The surface this nanobody covers is a loop and the helices around it, on a nucleotide pyrophosphohydrolase from unclassified Candidatus Saccharibacteria. The loop offers a tyrosine and a tryptophan, while the helices supply hydrophobic side chains and a cluster of acidic ones.

The target sequence: MSDVTDLQKRAMLLRERYNEINDRNGYARWNGQDYTSGLVGDVGDLIKIVMAKENKRSGSDIDDKLRHELGDILWSLFVIAETYNINLEQAFYQTMQELEQRLAA

The starting nanobody: QVQLVESGGGLVQPGGSLRLSCAASGSLSIHTIMGWYRQAPGEQRESVASMTVTGTTNYADSVKGRFTISRDNAKNTVALQMNSLKPEDTAVYYCHALNLKLGDLRDYWGQGTQVTVSS

Structure prediction before any mutation:
């Protein structure tokens, strides 16, 4: 079992905990559109952190925030992939192989 | 520092309609679910209706077909259209916002608005 497969499994355990929070509030569980919308927000947060690190915008604990936000984005990608039955490791390999062949031409 | 402010409550006869509105002051993350709770005297607060930023809704069984939640993301408002009101709907109605961003889980409550359904 690959390290990527282990990370995707771990991401699904955390998703289940968020489902429990929504259930307790009487709220709908997030669907694929919701997770994708959340990813857009996470990328927006990442841009702010990167700008602060490059001295474009001030912030505190920037390195910790950067590590955390990248983790959040990766988690979101795993959840979206799982929602649509995509093996993310396989998708990455297929995409990289195609691009590498094009560049070798 | 998000503040939620409800409006639109009041006294109405059975079978009537009311529209509640909730406006958020401050910035809500795209990860925020907004919704309505209610609490009748001597009862626990219960979820009534909710909507995600992309429009996924949930309703309590007791209000399905009579209540409709809507959300205006540009104005950071959520509304509850309440039709065919019954005396059992009498309660204080609270606006609720739940931020589900990983590592920043938090919620916000409005002050509540009274809805009274009586002849």
């Amino acid at each position: 079992m690959s390290d990527v497969t282990d990370l995707q499994k771990r991401a699904m355990l955390l998703r289940e905990r968020y489902n429990e929070i929504n259930d307790r509030n009487g709220y709908a569980r997030w669907n694929g559109q919701d997770y994708t919308s959340g990813l857009v927000g996470d990328v927006g947060d990442l841009i702010k952190i990167v700008m602060a690190k490059e001295n474009k915008r001030s912030g505190s604990d920037i390195d910790d925030k950067l590590r955390h936000e990248l983790g959040d984005i990766l988690w979101s990608l795993f959840v979206i992939a799982e929602t649509y039955n995509i093996n993310l490791e396989q998708a990455f390999y297929q995409t990289m192989q195609e691009l590498e062949q094009r560049l070798a031409a | 520092q998000v503040q939620l402010v409800e409006s639109g409550g009041g006294l109405v006869q059975p079978g009537g309609s009311l529209r509640l509105s909730c406006a958020a002051s401050g910035s809500l993350s795209i990860h925020t679910i907004m919704g309505w709770y209610r609490q009748a005297p001597g009862e626990q607060r219960e979820s009534v209706a909710s909507m995600t930023v992309t429009g996924t809704t949930n309703y309590a069984d007791s209000v399905k077909g009579r209540f409709t939640i809507s959300r205006d993301n540009a104005k950071n408002t959520v509304a509850l259209q309440m039709n065919s009101l019954k005396p059992e709907d009498t309660a204080v109605y609270y606006c609720h916002a739940l931020n589900l961003k990983l590592g920043d889980l938090r919620d916000y409550w409005g002050q509540g608005t009274q809805v009274t359904v009586s002849s």

All structures and binding outcomes here are computed predictions, not laboratory measurements. Residues are numbered sequentially along each chain, without an antibody numbering scheme. Each mutant is made from the template, meaning the best design so far, beginning with the starting nanobody.

Does Thr54Tyr + Lys101His improve affinity for the target? No, predicted affinity drops sharply. In the template, CDR2's Thr54 hydrogen-bonds to target Asp34, and CDR3's Lys101 forms salt bridges with target Asp42, Asp45 and Glu69. The mutant has no reliable bound pose. A shorter, mostly neutral histidine probably serves that acidic cluster poorly, but either mutation could be responsible.

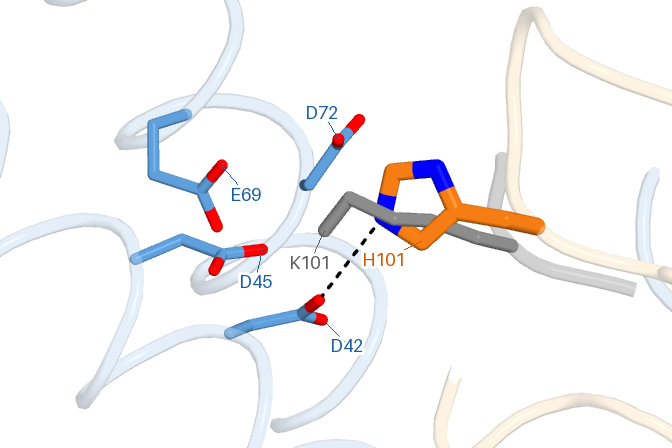
Lys101His near target Asp42, Asp45 and Glu69, with the old side chain gray, the new one orange and target residues blue. In every panel, a dashed line is a polar contact in that particular model; a bond that most other predictions lack is treated as absent in the text.

Is the Leu98Asn mutant a better binder than the template? No, it is predicted to be far poorer. Leu98 in CDR3 lies against target Tyr27, and with asparagine there the binder cannot be placed with confidence. A polar amide is probably a poor substitute for leucine's greasy surface against an aromatic ring.

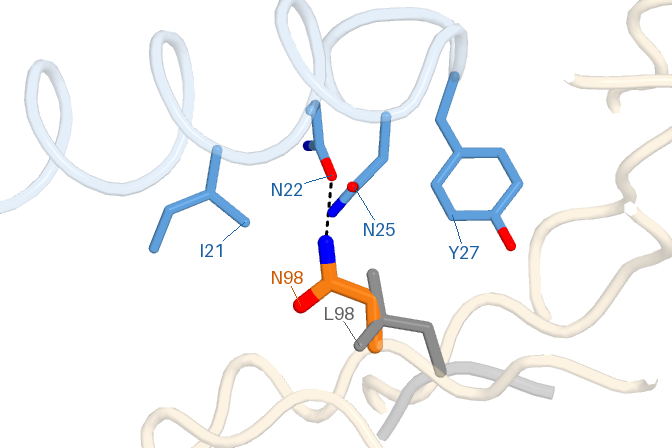
Leu98Asn beside target Ile21, Asn25 and Tyr27.

Which way does affinity move with Thr56Tyr? Downward, in the prediction. Thr56 in CDR2 hydrogen-bonds to target Asn31 and Asp34, whereas the mutant's pose is uncertain. Tyrosine also has a hydroxyl, but likely holds it too far out to make the same bonds.

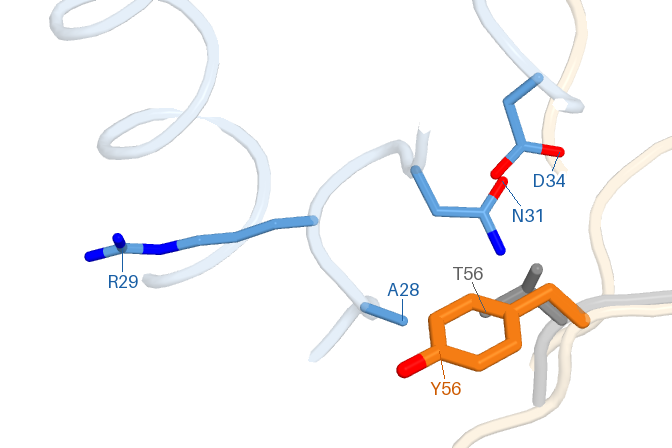
Thr56Tyr near target Arg29, Asn31 and Asp34.

In what direction, if any, does Leu102Glu move binding? Steeply downward, as modelled. Leu102 in CDR3 rests against target Leu14, Tyr18 and Asp72. No dependable pose emerges for the mutant, but repulsion is a plausible cause, since glutamate would bring a negative charge up to that aspartate.

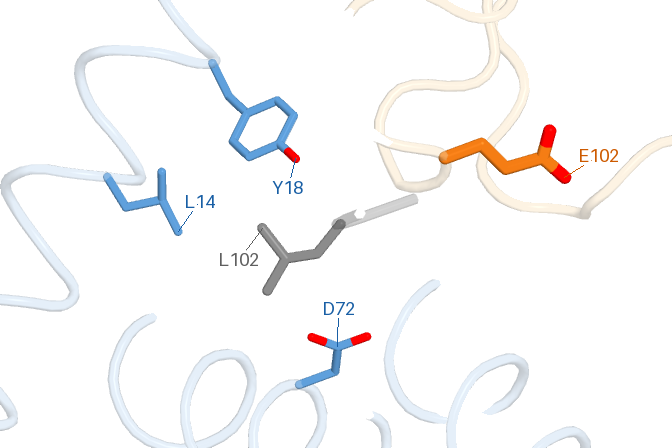
Leu102Glu laid onto the template's pose, with target Leu14, Tyr18 and Asp72.

Does Asn58Arg leave binding intact? Yes, predicted binding is essentially untouched. Asn58 in CDR2 hydrogen-bonds to the backbone of target Gly26 and leans on Tyr27 and Ala28. Arginine lies along the same stretch and bonds to the backbone of target Tyr27 instead. It looks like an even trade, and the template keeps asparagine.

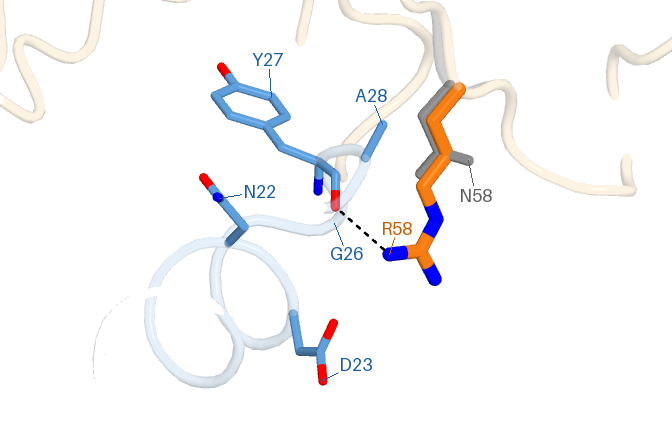
Asn58Arg beside target Gly26, Tyr27 and Ala28.

What should we expect from Asn58Gly? Expect roughly unchanged binding. Glycine gives up the hydrogen bond to target Gly26 and the packing against Tyr27, and only grazes Ala28. The binder's asparagine apparently contributes little overall, a reminder that a visible contact need not be an important one.

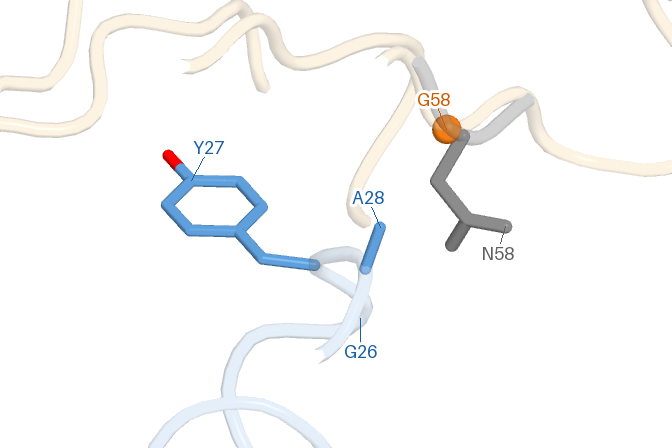
Asn58Gly beside target Gly26, Tyr27 and Ala28.

Does Leu98Gln improve affinity? No, computed affinity falls a long way. Where the template's leucine presses on target Tyr27, the mutant has no trustworthy pose. Glutamine is longer than asparagine yet also fares badly, which suggests that the trouble is polarity more than reach.

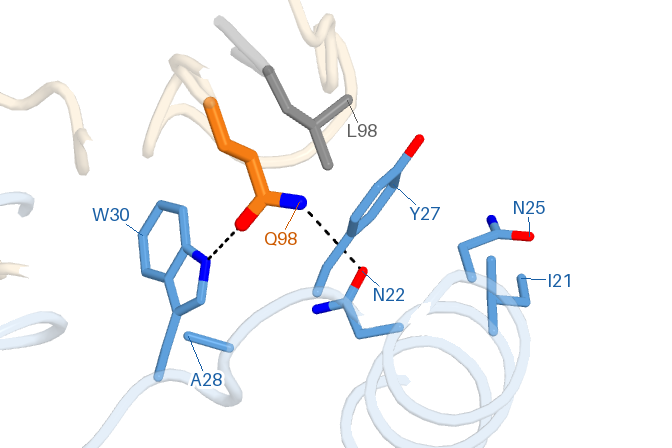
Leu98Gln near target Ile21, Tyr27 and Trp30.

Is the Ile33Phe version a better binder than the template? No, it is modelled as a poorer one. Ile33 in CDR1 also touches target Tyr27, and phenylalanine leaves the binder's placement uncertain. With several binder side chains already gathered around that tyrosine, there may be no room for another ring.

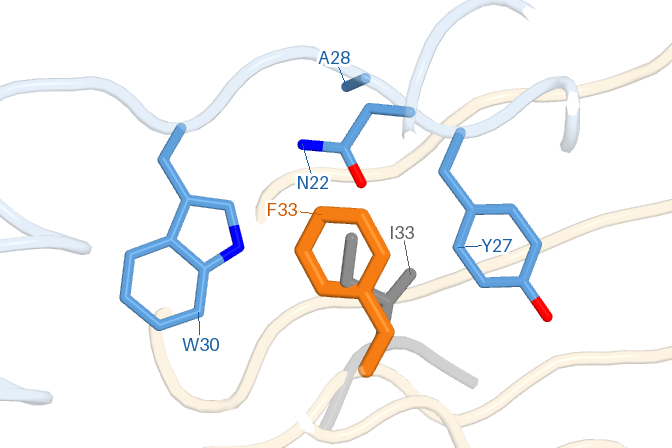
Ile33Phe near target Tyr27, Ala28 and Trp30.

Which direction does affinity take with His96Leu? Sharply downward, by prediction. His96 in CDR3 both packs against target Tyr27 and hydrogen-bonds to it. The mutant finds no convincing pose. Leucine has neither a flat ring nor a side chain capable of hydrogen bonding, so hydrophobicity alone seems insufficient here.

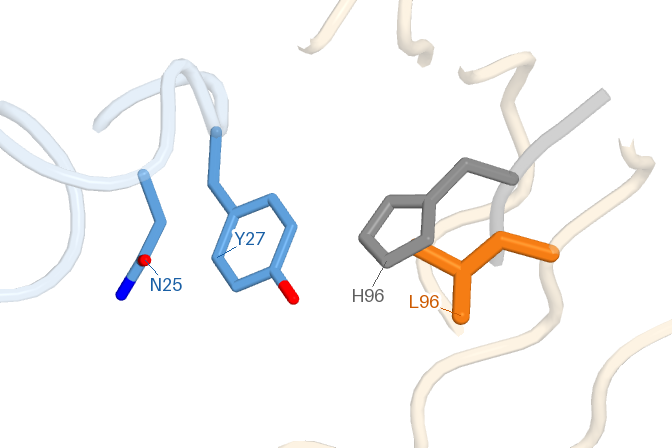
His96Leu beside target Asn25 and Tyr27.

Where, if anywhere, does Ile33Thr move binding? Upward, in the prediction, and this mutant becomes the template. Threonine sits against target Tyr27 just as isoleucine does, so the contacts do not explain the gain. Taken with the phenylalanine result, it suggests that a smaller side chain fits this position better.

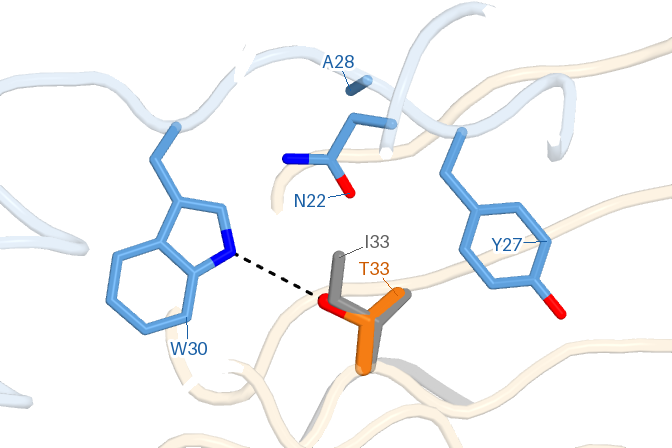
Ile33Thr near target Tyr27, Ala28 and Trp30.

Does Thr54Val leave binding intact? Yes, and predicted binding improves, so Val54 joins Thr33 in the template. Threonine touches target Gln33 and hydrogen-bonds to Asp34, while valine, with a methyl in place of the hydroxyl, packs against both. The lost bond may be dispensable because binder Thr52 and Thr56 also bond to that aspartate.

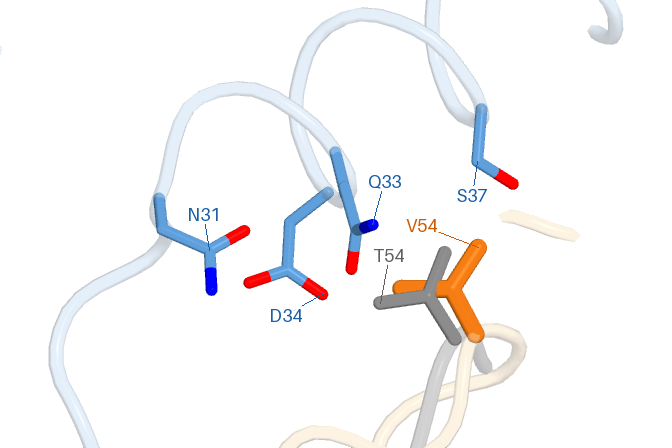
Thr54Val beside target Gln33, Asp34 and Ser37.

What would you expect of Leu102Asn? Expect about the same binding, so the template keeps leucine. Leu102 here packs against target Leu14 and Asp72, and its backbone bonds to Tyr18 and His68. Asparagine instead touches and hydrogen-bonds to target Tyr18 and Asp72, while binder Ile30 gains contact with target Ser37. Since a neutral polar residue is tolerated, glutamate's earlier problem was probably its charge.

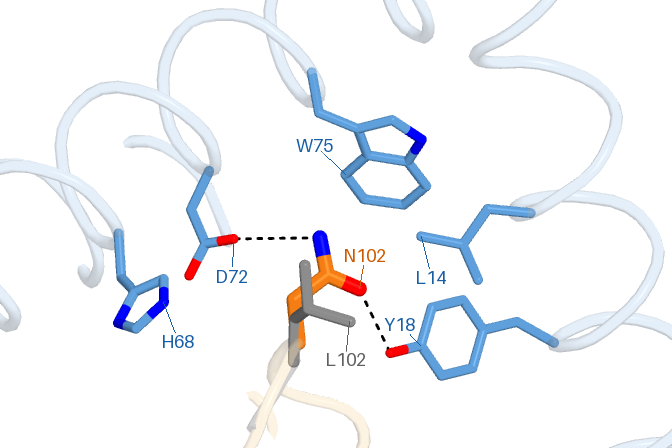
Leu102Asn near target Leu14, Tyr18, His68 and Asp72.

Does Ser50Thr raise affinity for the target? No, modelled affinity drops heavily. Either residue at this CDR2 position touches target Tyr27, but in the mutant, binder Tyr37 loses its hydrogen bond to the side chain of target Asn25, and binder Ser47 loses its bond to that residue's backbone. The extra methyl may nudge the target loop away from the nanobody's framework.

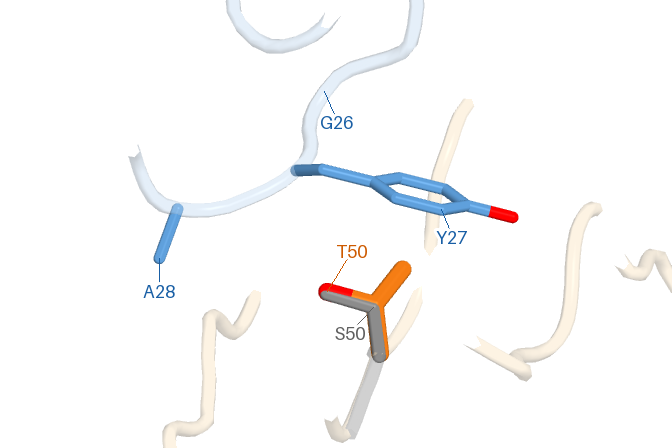
Ser50Thr beside target Gly26, Tyr27 and Ala28.

Does Thr56Tyr make a better binder now that the template carries Thr33 and Val54? No, it is predicted to make a much poorer one. Threonine hydrogen-bonds to target Asn31 and Asp34, whereas tyrosine bonds to and packs against Asn31 and Gln33. Binder Ile30 also picks up target Ser37. These new contacts apparently cannot make up for the added bulk or the lost bond to the aspartate.

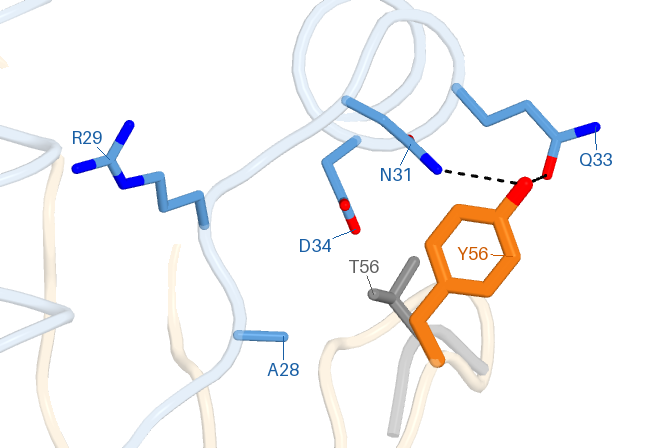
Thr56Tyr near target Asn31, Gln33 and Asp34.

Which way does affinity go with Val54Tyr + Asn58Leu? Downward, as computed. Tyr54 keeps valine's packing against target Gln33 and Asp34, adding a hydrogen bond to the former and a backbone bond to the latter. Leu58 stays against target Tyr27 and Ala28 but loses the bond to Gly26. The earlier tolerance of binder position 58 casts suspicion on the tyrosine, though its contacts show no obvious fault and neither mutation is tested alone.

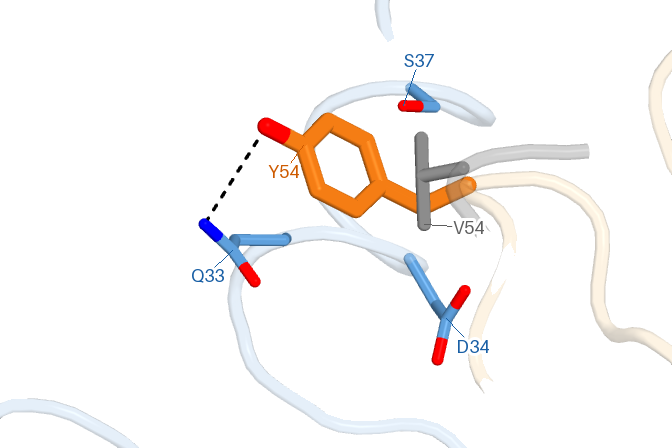
Val54Tyr beside target Gln33, Asp34 and Ser37.

In what direction, if any, does Gly103Tyr shift binding? None; predicted binding stays put. Gly103 in CDR3 hardly reaches target His68, while tyrosine lies against it and forms a hydrogen bond. Meanwhile binder Leu102 loses contact with target Asp72, which may offset any gain.

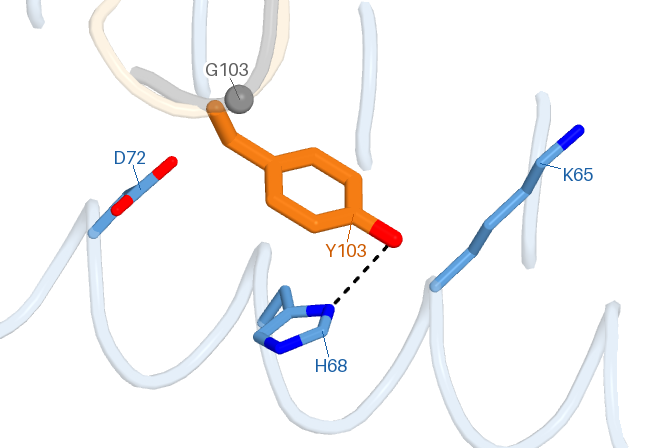
Gly103Tyr near target Lys65, His68 and Asp72.

Does Gly103Met leave binding intact? Yes, it is essentially unchanged in the prediction. Methionine turns glycine's glancing touch on target His68 into real packing, but covering that histidine seems to earn little. The template keeps glycine.

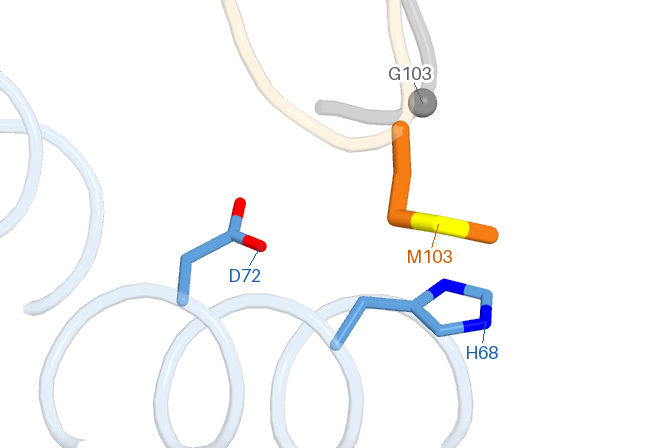
Gly103Met near target His68 and Asp72.

What should we expect from Ile30Tyr + Thr56Asn? Expect stronger binding, probably, and both mutations enter the template. In CDR1, Ile30 only brushes target Ser37 and Gly41, whereas Tyr30 settles against Val40 and Gly41 and has a backbone hydrogen bond to Ser37. Asn56 keeps threonine's bond to target Asp34 and trades Asn31 for the backbone of Arg29. Binder Leu102 loses its contact with target Asp72. A ring may suit the open helix surface at a glycine, and a compact amide may suit the aspartate, but the credit cannot be divided.

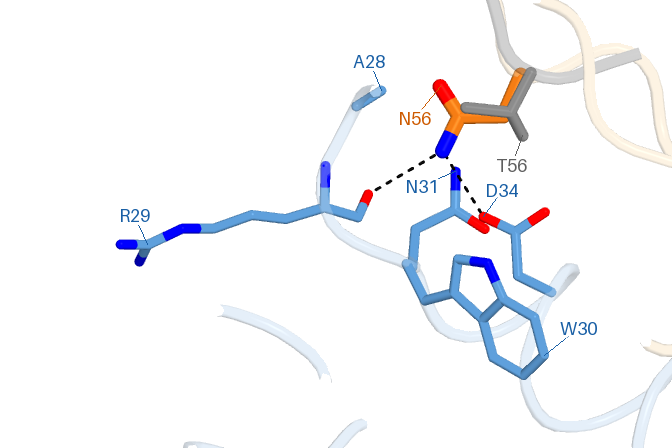
Thr56Asn near target Arg29, Asn31 and Asp34.

The best design overall carries Ile30Tyr + Ile33Thr + Thr54Val + Thr56Asn. It is predicted to bind far better than the starting nanobody, and its interface is modelled with confidence.

Its sequence: QVQLVESGGGLVQPGGSLRLSCAASGSLSYHTTMGWYRQAPGEQRESVASMTVVGNTNYADSVKGRFTISRDNAKNTVALQMNSLKPEDTAVYYCHALNLKLGDLRDYWGQGTQVTVSS

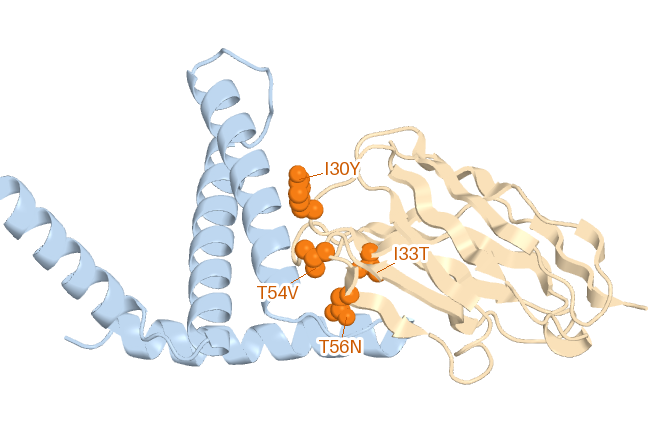
The final complex, with the target pale blue, the binder pale orange and side chains that differ from the start as orange spheres.

What the predictions favor against this target is, first, a close fit around its Tyr27. That means hydrophobic leucine at binder position 98, hydrogen-bonding histidine at 96, compact threonine at 33 and serine at 50, with framework Tyr37 and Ser47 holding target Asn25. Amides at 98, leucine at 96, phenylalanine at 33 and even an extra methyl at 50 all weaken predicted binding.

They also favor suitable partners for the target's acidic residues. Around target Asp34, the binder does best with a short hydrogen-bonding side chain at 56 and valine at 54, and every mutant with tyrosine at either position fares worse. The best design keeps Lys101 against target Asp42, Asp45 and Glu69, although that lysine is never changed alone. Binder position 102 accepts leucine or asparagine, but a negative charge there is best avoided.

Binder Tyr30 is favored in company with Asn56, while positions 58 and 103 are indifferent to the single mutations tried. On this surface, the predictions reward a side chain of suitable size and polarity more reliably than one that simply adds contacts.